Designing a minibinder against TsaE

The target is TsaE from Mycoplasmatota, a protein involved in making the tRNA modification threonylcarbamoyladenosine. Its site consists of an exposed β-strand, the loops at either end, and a largely hydrophobic surface alongside.

Target sequence: MNLKHIAKNYHFCQQIISKTCFDLEIIFNLIISKKIQFIYLVGPYGSGKTDFTKKFARKIGIKDKIISPSFNFMFAYENLVHIDLDNFSSKLDEFQDYFDQNFVVIEWANKLEEFSQNSILINFEIITPNSRKIKFCWN

Starting binder, 71 residues: NEELIETIQLALELFKRALKKLKEEVDEDGEFEIDVEIDEDDDDVLTVTFRAVSEDDDFVEVTTEYNFNPQ

Modelled complex:
């Protein structure tokens, strides 16, 4: 799916470009306060997707070690489902029972054909070796 | 519009935190030139940009986009 088309479905976008890494706490607080269930992460390897997931999991109280599902497709934790679409097709229907009231973090979400209205799209970019860009969009 | 104001306030908070972190890593006493730009395009999207740049080209930029008519 074209990310440009997907972003047009959202009321709000914030973009930050900085020479240094920055505090994700505002994004975590946004997700929690707005009760956003689906967290879509897009970006190249090493751009920060799994680091984001680890920090978010800690924010919501998960003490388990967070690792990328990779070839396992999905790991389920208390209050969090972590999905990695890098090596899989994007059919999620058979996993609906896991989504229920859990937060759902999906890495490589650009492979999805449909996006939830209750979601935040987070795009990670590497601009230069010393600068990063994060754009996040929500309703 | 409360949603627009809330979104701009969020962008400002993000900008302040990012600028503080940049100063801590580069130069706590550094001077940054601050600029604010507002733009509205034909697609009903309002854009507000907060930018800070030092003389050594260290920078942080936060752009908020508000879409009055999402698809």
């Amino acid at each position: 799916m074209n990310l440009k088309h997907i972003a047009k479905n959202y009321h709000f976008c914030q973009q930050i470009i900085s020479k240094t890494c920055f505090d994700l706490e505002i994004i975590f607080n946004l997700i929690i306060s707005k009760k956003i269930q689906f967290i879509y992460l897009v970006g190249p390897y090493g751009s920060g997707k799994t680091d984001f997931t680890k920090k978010f999991a800690r924010k919501i109280g998960i003490k388990d070690k967070i690792i990328s599902p990779s070839f396992n497709f999905m790991f389920a934790y208390e209050n969090l489902v972590h999905i990695d679409l890098d090596n899989f097709s994007s059919k999620l229907d058979e996993f609906q029972d896991y989504f229920d009231q859990n937060f759902v973090v999906i890495e490589w979400a650009n492979k999805l054909e449909e996006f939830s209205q209750n979601s935040i799209l987070i795009n990670f970019e590497i601009i230069t070796p010393n600068s990063r860009k994060i754009k996040f969009c929500w309703n | 519009n409360e949603e627009l104001i809330e979104t701009i306030q969020l962008a400002l908070e993000l900008f302040k935190r990012a600028l503080k972190k940049l100063k801590e890593e580069v130069d706590e006493d550094g001077e940054f030139e601050i600029d604010v730009e507002i733009d509205e395009d034909d697609d009903d999207v309002l854009t507000v940009t907060f930018r800070a740049v030092s003389e050594d080209d260290d920078f942080v930029e936060v752009t908020t986009e508000y879409n009055f008519n999402p698809q």

Every structure and outcome described here is computed, and none comes from a binding experiment.

In the starting model, the binder's third strand pairs with the target strand running from His11 to Ser18. The binder's first helix lies beside this pair, covering target Ile16, Ile26, Phe136 and Trp138 and reaching the target loop from Lys19 to Asp23. Each candidate is made from the running best, initially the starting binder, and compared with it. Residues belong to the binder unless marked as the target's.

1. Lys21Gln with Gln71Ser ranks about level with the starting binder. In the first helix, Lys21 rests against target Cys21, whereas glutamine hydrogen-bonds to that residue's backbone. At the C-terminus, serine keeps the main-chain hydrogen bond that Gln71 makes with target Lys8, a bond that needs no particular side chain. Neither substitution is kept.

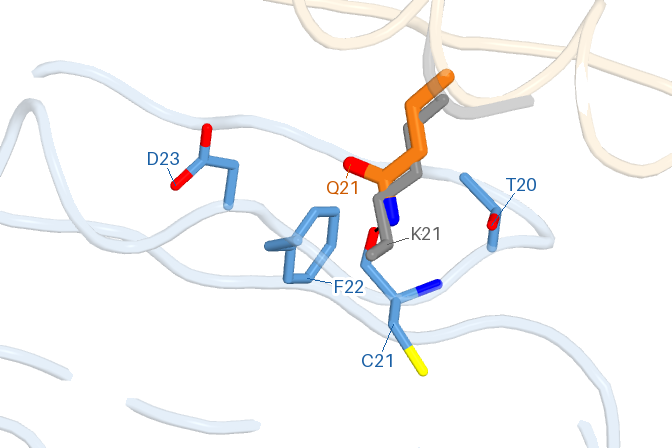
Lys21Gln beside target Thr20, Cys21, Phe22 and Asp23, with the old side chain in gray, the new one in orange and target residues in blue. Throughout, dashed lines are the polar contacts of just the one model drawn; a bond that most other predictions lack is treated as absent in the text.

2. Glu6Thr and Arg17Leu, both in the first helix, leave the ranking essentially unchanged. Position 6 has no lasting contact with the target in either form. Arg17 forms a salt bridge with target Asp23 and lies against target Ile26, while leucine loses the bridge and only grazes the isoleucine. The bridge therefore seems dispensable in this setting, and the running best stands.

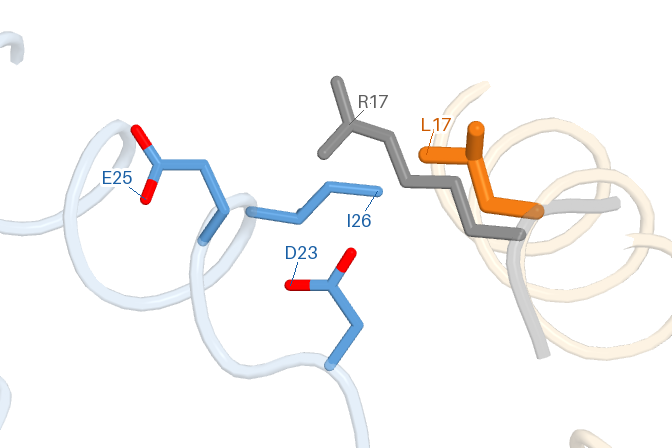
Arg17Leu with target Asp23, Glu25 and Ile26.

3. The helix substitutions Thr7Ser and Leu14Met are together computed to be neutral. Serine, like threonine, touches target Phe12 and makes a backbone hydrogen bond to target Gln14. Methionine covers the same target residues as Leu14, namely Ile16, Ile26 and Phe136, as suits a flexible hydrophobic side chain of similar size. The pair is not carried forward.

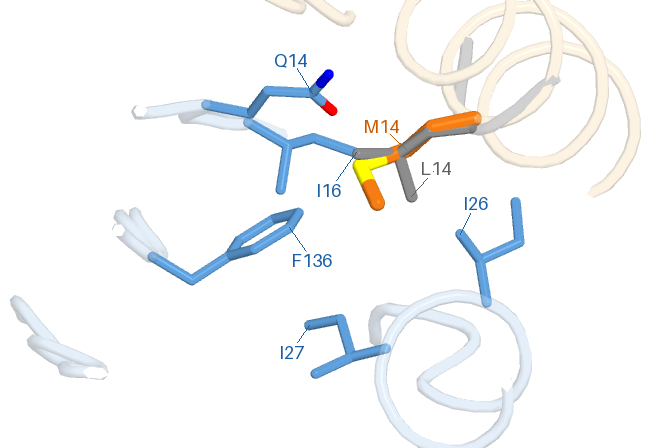
Leu14Met among target Gln14, Ile16, Ile26, Ile27 and Phe136.

4. Leu10Met makes no appreciable difference to the ranking. From the first helix, Leu10 sits against target Ile26 and Trp138, and the longer methionine keeps both while reaching target Leu30. The added reach may be offset by the cost of ordering a more flexible side chain. Leucine stays.

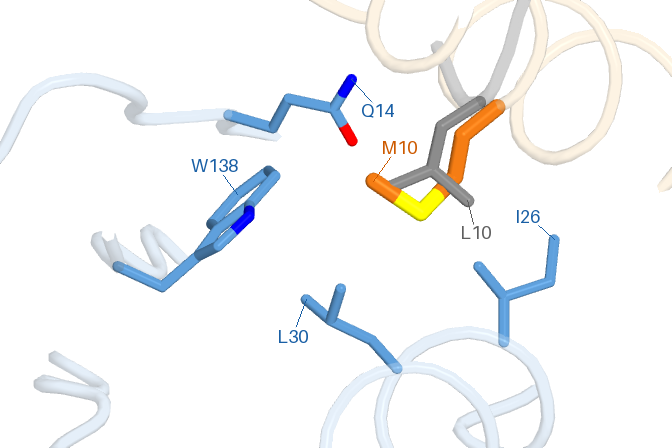
Leu10Met with target Gln14, Ile26, Leu30 and Trp138.

5. Glu25Gln with Val62Pro ranks far worse. In the running best, Glu25 at the end of the helix hydrogen-bonds to target Thr20, and Val62 in the third strand meets target Ile16. The candidate cannot be placed reliably on the target, so its contacts are unknown. Proline lacks an amide hydrogen and fits poorly in the middle of a sheet, which makes a disrupted pairing strand the likelier cause, although the substitutions are not tested apart. Both are discarded.

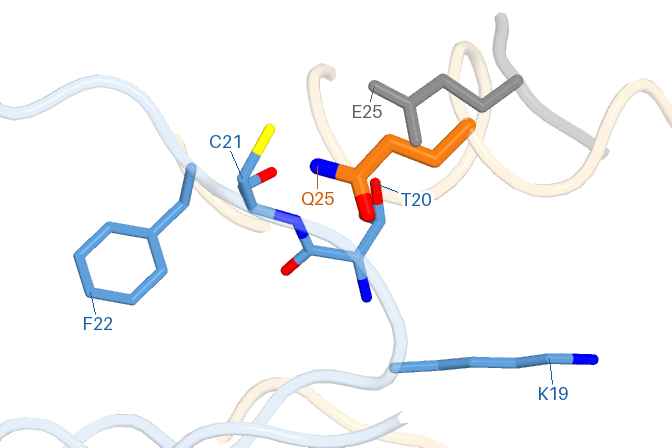
Glu25Gln, with the candidate laid onto the earlier design's pose, near target Lys19, Thr20, Cys21 and Phe22.

6. Leu22Lys is computed to be unfavorable. Either side chain at this helix position touches target Thr20, but with lysine the neighboring strand loses the main-chain bond from Phe59 to target Lys19 and the contact of Val60 with target Ser18. A charge may be poorly accommodated where helix, strand and target loop meet, particularly near a target lysine. Leu22 is retained.

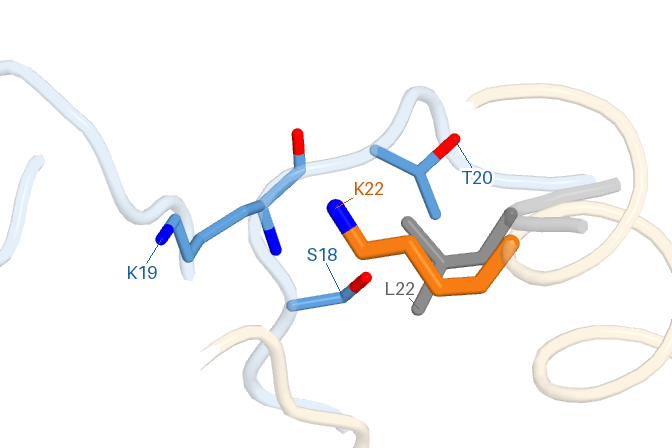
Leu22Lys beside target Ser18, Lys19 and Thr20.

7. Combining Leu14Arg with Asp58Asn gives a candidate that ranks worse. Arginine still lies on target Ile16, Ile26 and Phe136 and adds a hydrogen bond to target Gln14, but it brings a charge into a hydrophobic patch. At the start of the third strand, asparagine gives up the salt bridge between Asp58 and target Lys19. Either change could account for the result, and neither is kept.

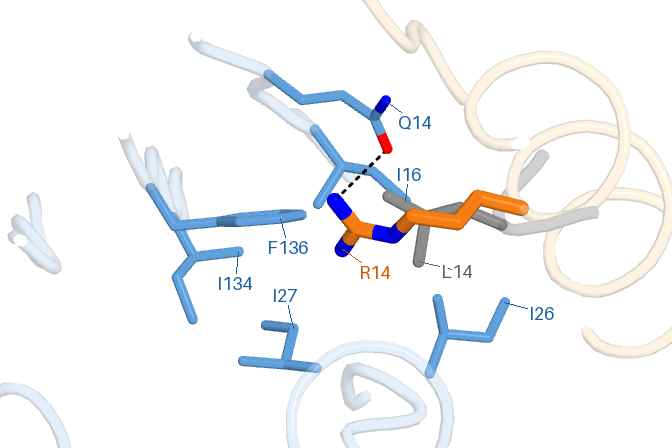
Leu14Arg among target Gln14, Ile16, Ile26, Ile27, Ile134 and Phe136.

8. Glu28Pro with Gln71Asn ranks better. Position 28 lies in a loop and has no persistent target contact before or after. Asn71 preserves the main-chain bond to target Lys8 and also rests against that residue. Elsewhere, Lys21 shifts to touch target Thr20 and hydrogen-bond to the backbone of target Cys21, while Phe59 loses its bond to target Lys19. Proline may stiffen the loop after the helix, but this comparison cannot apportion the gain. Both substitutions enter the running best.

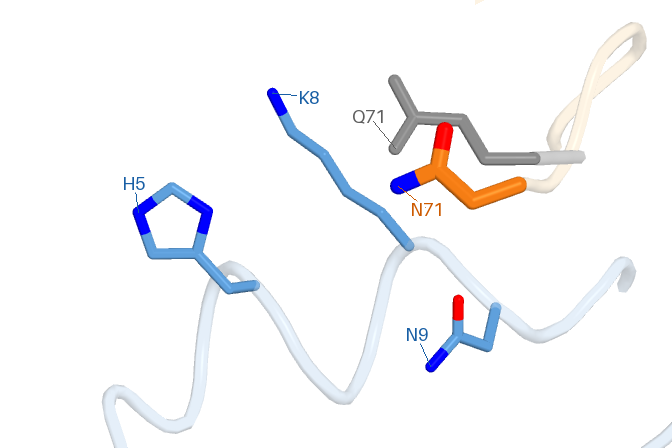
Gln71Asn with target His5, Lys8 and Asn9.

9. Leu14Met, now on its own, ranks about the same as the running best. Methionine retains leucine's contacts with target Ile16, Ile26 and Phe136, though not the one with target Gln14. As in candidate 3, the patch appears to accept either hydrophobic side chain, and leucine remains.

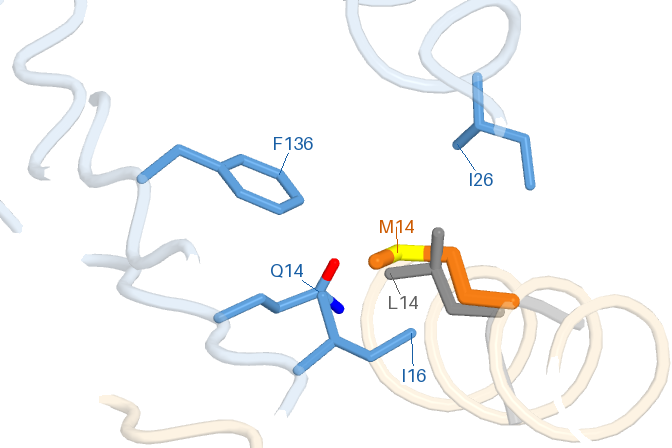
Leu14Met with target Gln14, Ile16, Ile26 and Phe136.

10. In the third strand, Glu61Phe and Glu65His are together computed to be unfavorable. Their main-chain bonds to target Ile17 and Cys13, respectively, survive, and each new ring leans on its partner residue. Histidine, however, loses the salt bridge from Glu65 to target Lys135. That loss may outweigh the added packing and a new bridge from Glu6 to target Lys34, though the phenylalanine could also be responsible. Both glutamates stay.

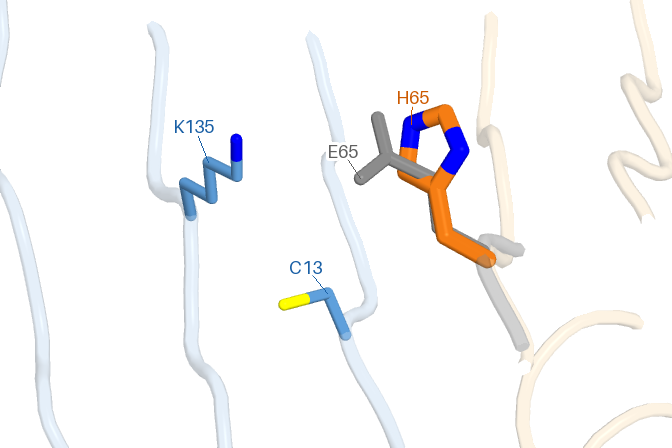
Glu65His beside target Cys13 and Lys135.

11. Ala11Ser with Glu61Thr ranks worse. Helix position 11 only brushes target Gln14 in either form, and threonine keeps the strand's main-chain bond to target Ile17. The contacts do not explain the decline. Serine's lower helix propensity and the loss of negative charge at position 61 are both possible causes. The candidate is set aside.

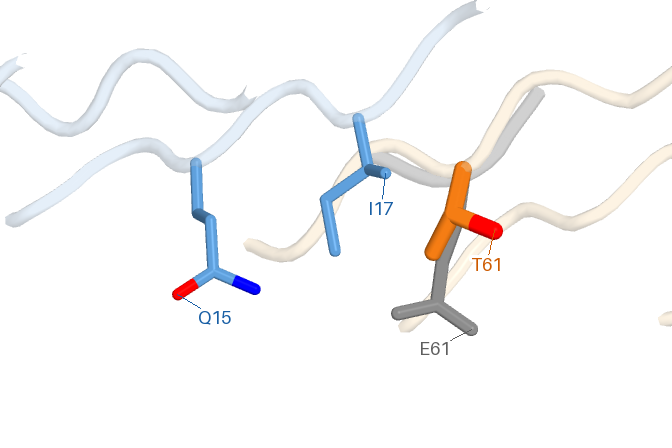
Glu61Thr with target Gln15 and Ile17.

12. Thr64Ser is computed to be favorable. In the third strand, threonine both hydrogen-bonds to target Gln14 and presses against it, whereas serine keeps only the hydrogen bond. Target Gln14 now gains a hydrogen bond from Thr7 and a contact with Leu10, although those residues lose touch with target Phe12 and Ile26, respectively. Removing the methyl group plausibly lets the glutamine settle between the binder's strand and helix. Ser64 joins the running best.

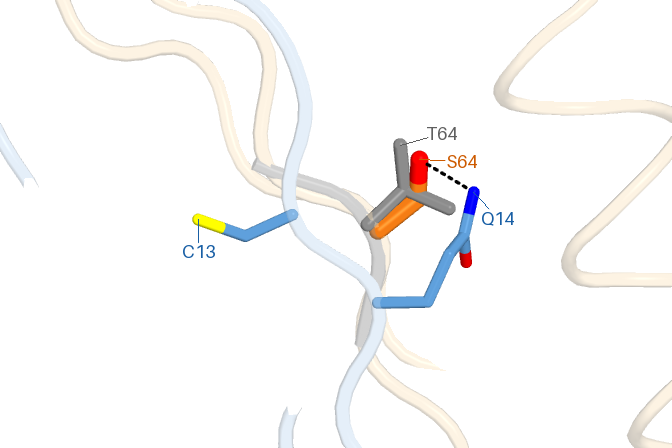
Thr64Ser beside target Cys13 and Gln14.

13. With Arg17Phe and Ser64Val, the candidate ranks far worse. Phenylalanine sets a nonpolar ring against target Asp23 in place of a salt bridge, and no longer meets target Ile26. Valine touches target Gln14 but cannot hydrogen-bond to it, and that glutamine also loses its new bond to Thr7 and its contacts with Leu10 and Leu14. Since candidate 2 tolerates loss of the salt bridge, the missing hydroxyl or the bulky ring is the more probable cause. Neither substitution is adopted.

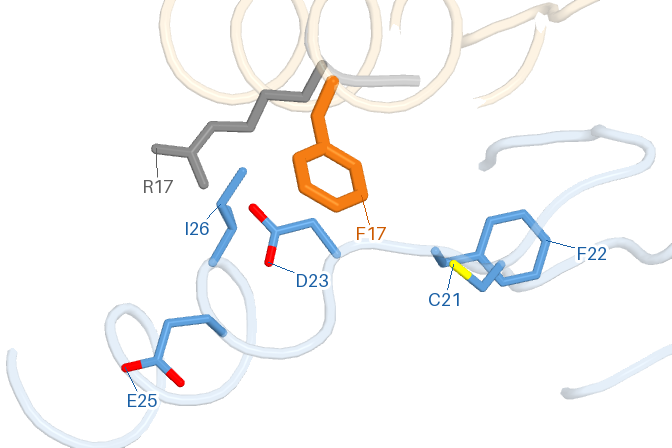
Arg17Phe near target Cys21, Phe22, Asp23, Glu25 and Ile26.

14. Glu61Asp leaves the ranking much as it is. The shorter side chain preserves the negative charge, and the main-chain bond to target Ile17 persists. Set beside candidates 10 and 11, this is compatible with a preference for an acid here, but each of those carries a second substitution. Glu61 remains.

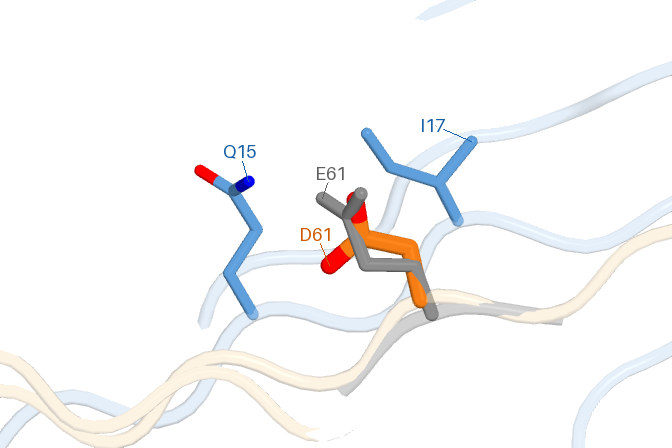
Glu61Asp with target Gln15 and Ile17.

15. The pair Lys21Glu and Asn71Tyr is computed to be unfavorable. Lys21 touches target Thr20 and bonds to the backbone of target Cys21, whereas glutamate forfeits these contacts and puts a negative charge near target Asp23. Tyrosine keeps the terminal main-chain bond and spreads over target His5, Lys8 and Asn9. Repulsion at position 21 is the more plausible explanation, though it is not isolated. The running best is unchanged.

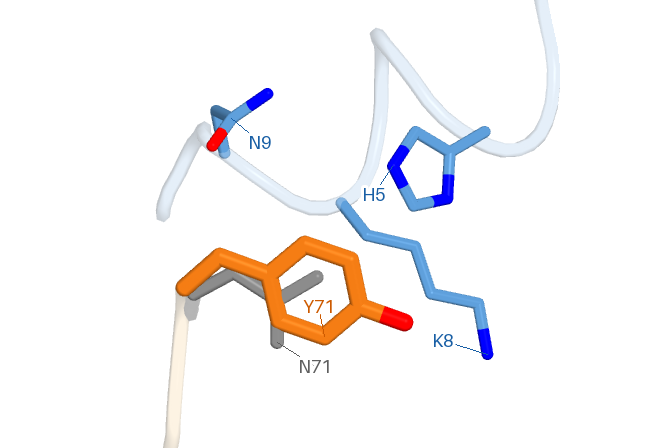
Asn71Tyr with target His5, Lys8 and Asn9.

16. Leu10Asp and Ala18Ser, both in the first helix, rank worse together. Leu10 lies against target Gln14 and Trp138, but aspartate leaves the tryptophan and scarcely reaches the glutamine. Position 18 merely trades a glancing contact with target Thr20 for one with target Ile16. The bond from Ser64 to target Gln14 also disappears. A short, charged side chain on a hydrophobic surface probably does most of the harm, and both substitutions are dropped.

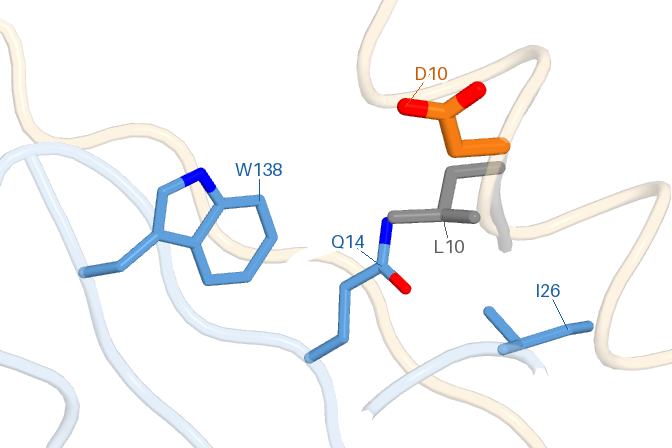
Leu10Asp near target Gln14, Ile26 and Trp138.

17. Asn71Gln, which restores the original terminal residue, ranks on a par with the running best. Glutamine keeps the main-chain bond to target Lys8 and also lies against that residue. The two amides seem interchangeable, which points indirectly to Glu28Pro as the source of the gain in candidate 8. Asn71 stays.

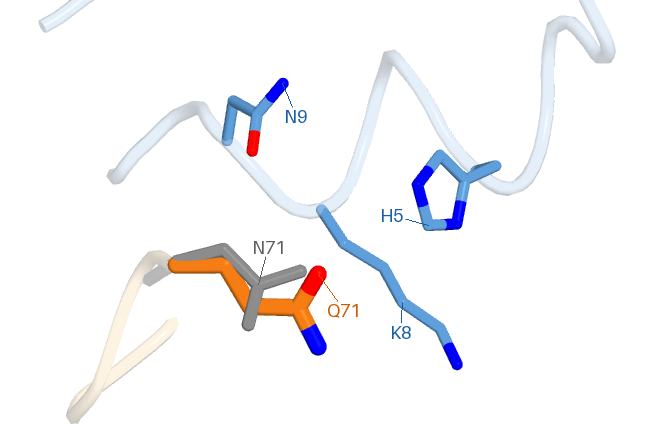
Asn71Gln with target His5, Lys8 and Asn9.

The best design overall is candidate 12, which carries Glu28Pro, Thr64Ser and Gln71Asn. It ranks far better than the starting binder, and its interface is predicted with confidence.

Final sequence: NEELIETIQLALELFKRALKKLKEEVDPDGEFEIDVEIDEDDDDVLTVTFRAVSEDDDFVEVTSEYNFNPN

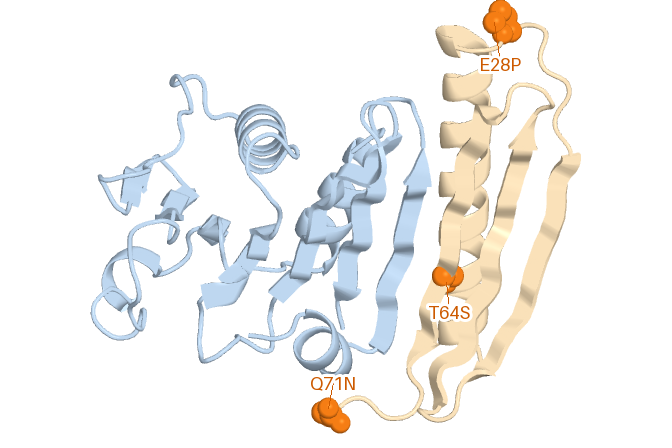
The whole final complex, with the target in pale blue, the binder in pale orange and the side chains that differ from the start as orange spheres.

The predictions favor a binder that extends the target's sheet with an unbroken strand. Positions 61, 63, 65 and 67 pair through their main chains with target Ile17, Gln15, Cys13 and His11, and Val62 covers target Ile16. At position 64 they favor a small hydrogen-bonding side chain facing target Gln14, with serine ahead of threonine. Acids at 58 and 65 meet target Lys19 and Lys135 and, like the acid at 61, appear worth keeping, though that evidence comes from paired substitutions.

On the helix, the predictions favor leucine or methionine at 10 and 14 over the hydrophobic patch, leucine over lysine at 22, and lysine or glutamine at 21 beside the target loop. Proline seems helpful at loop position 28, away from the interface, while position 71 accepts several polar side chains. The changes to avoid, mostly inferred from paired substitutions, are proline within the pairing strand, charge at 10, 14 or 22, an acid at 21 or an aromatic ring at 17 near target Asp23, and loss of the hydroxyl at 64.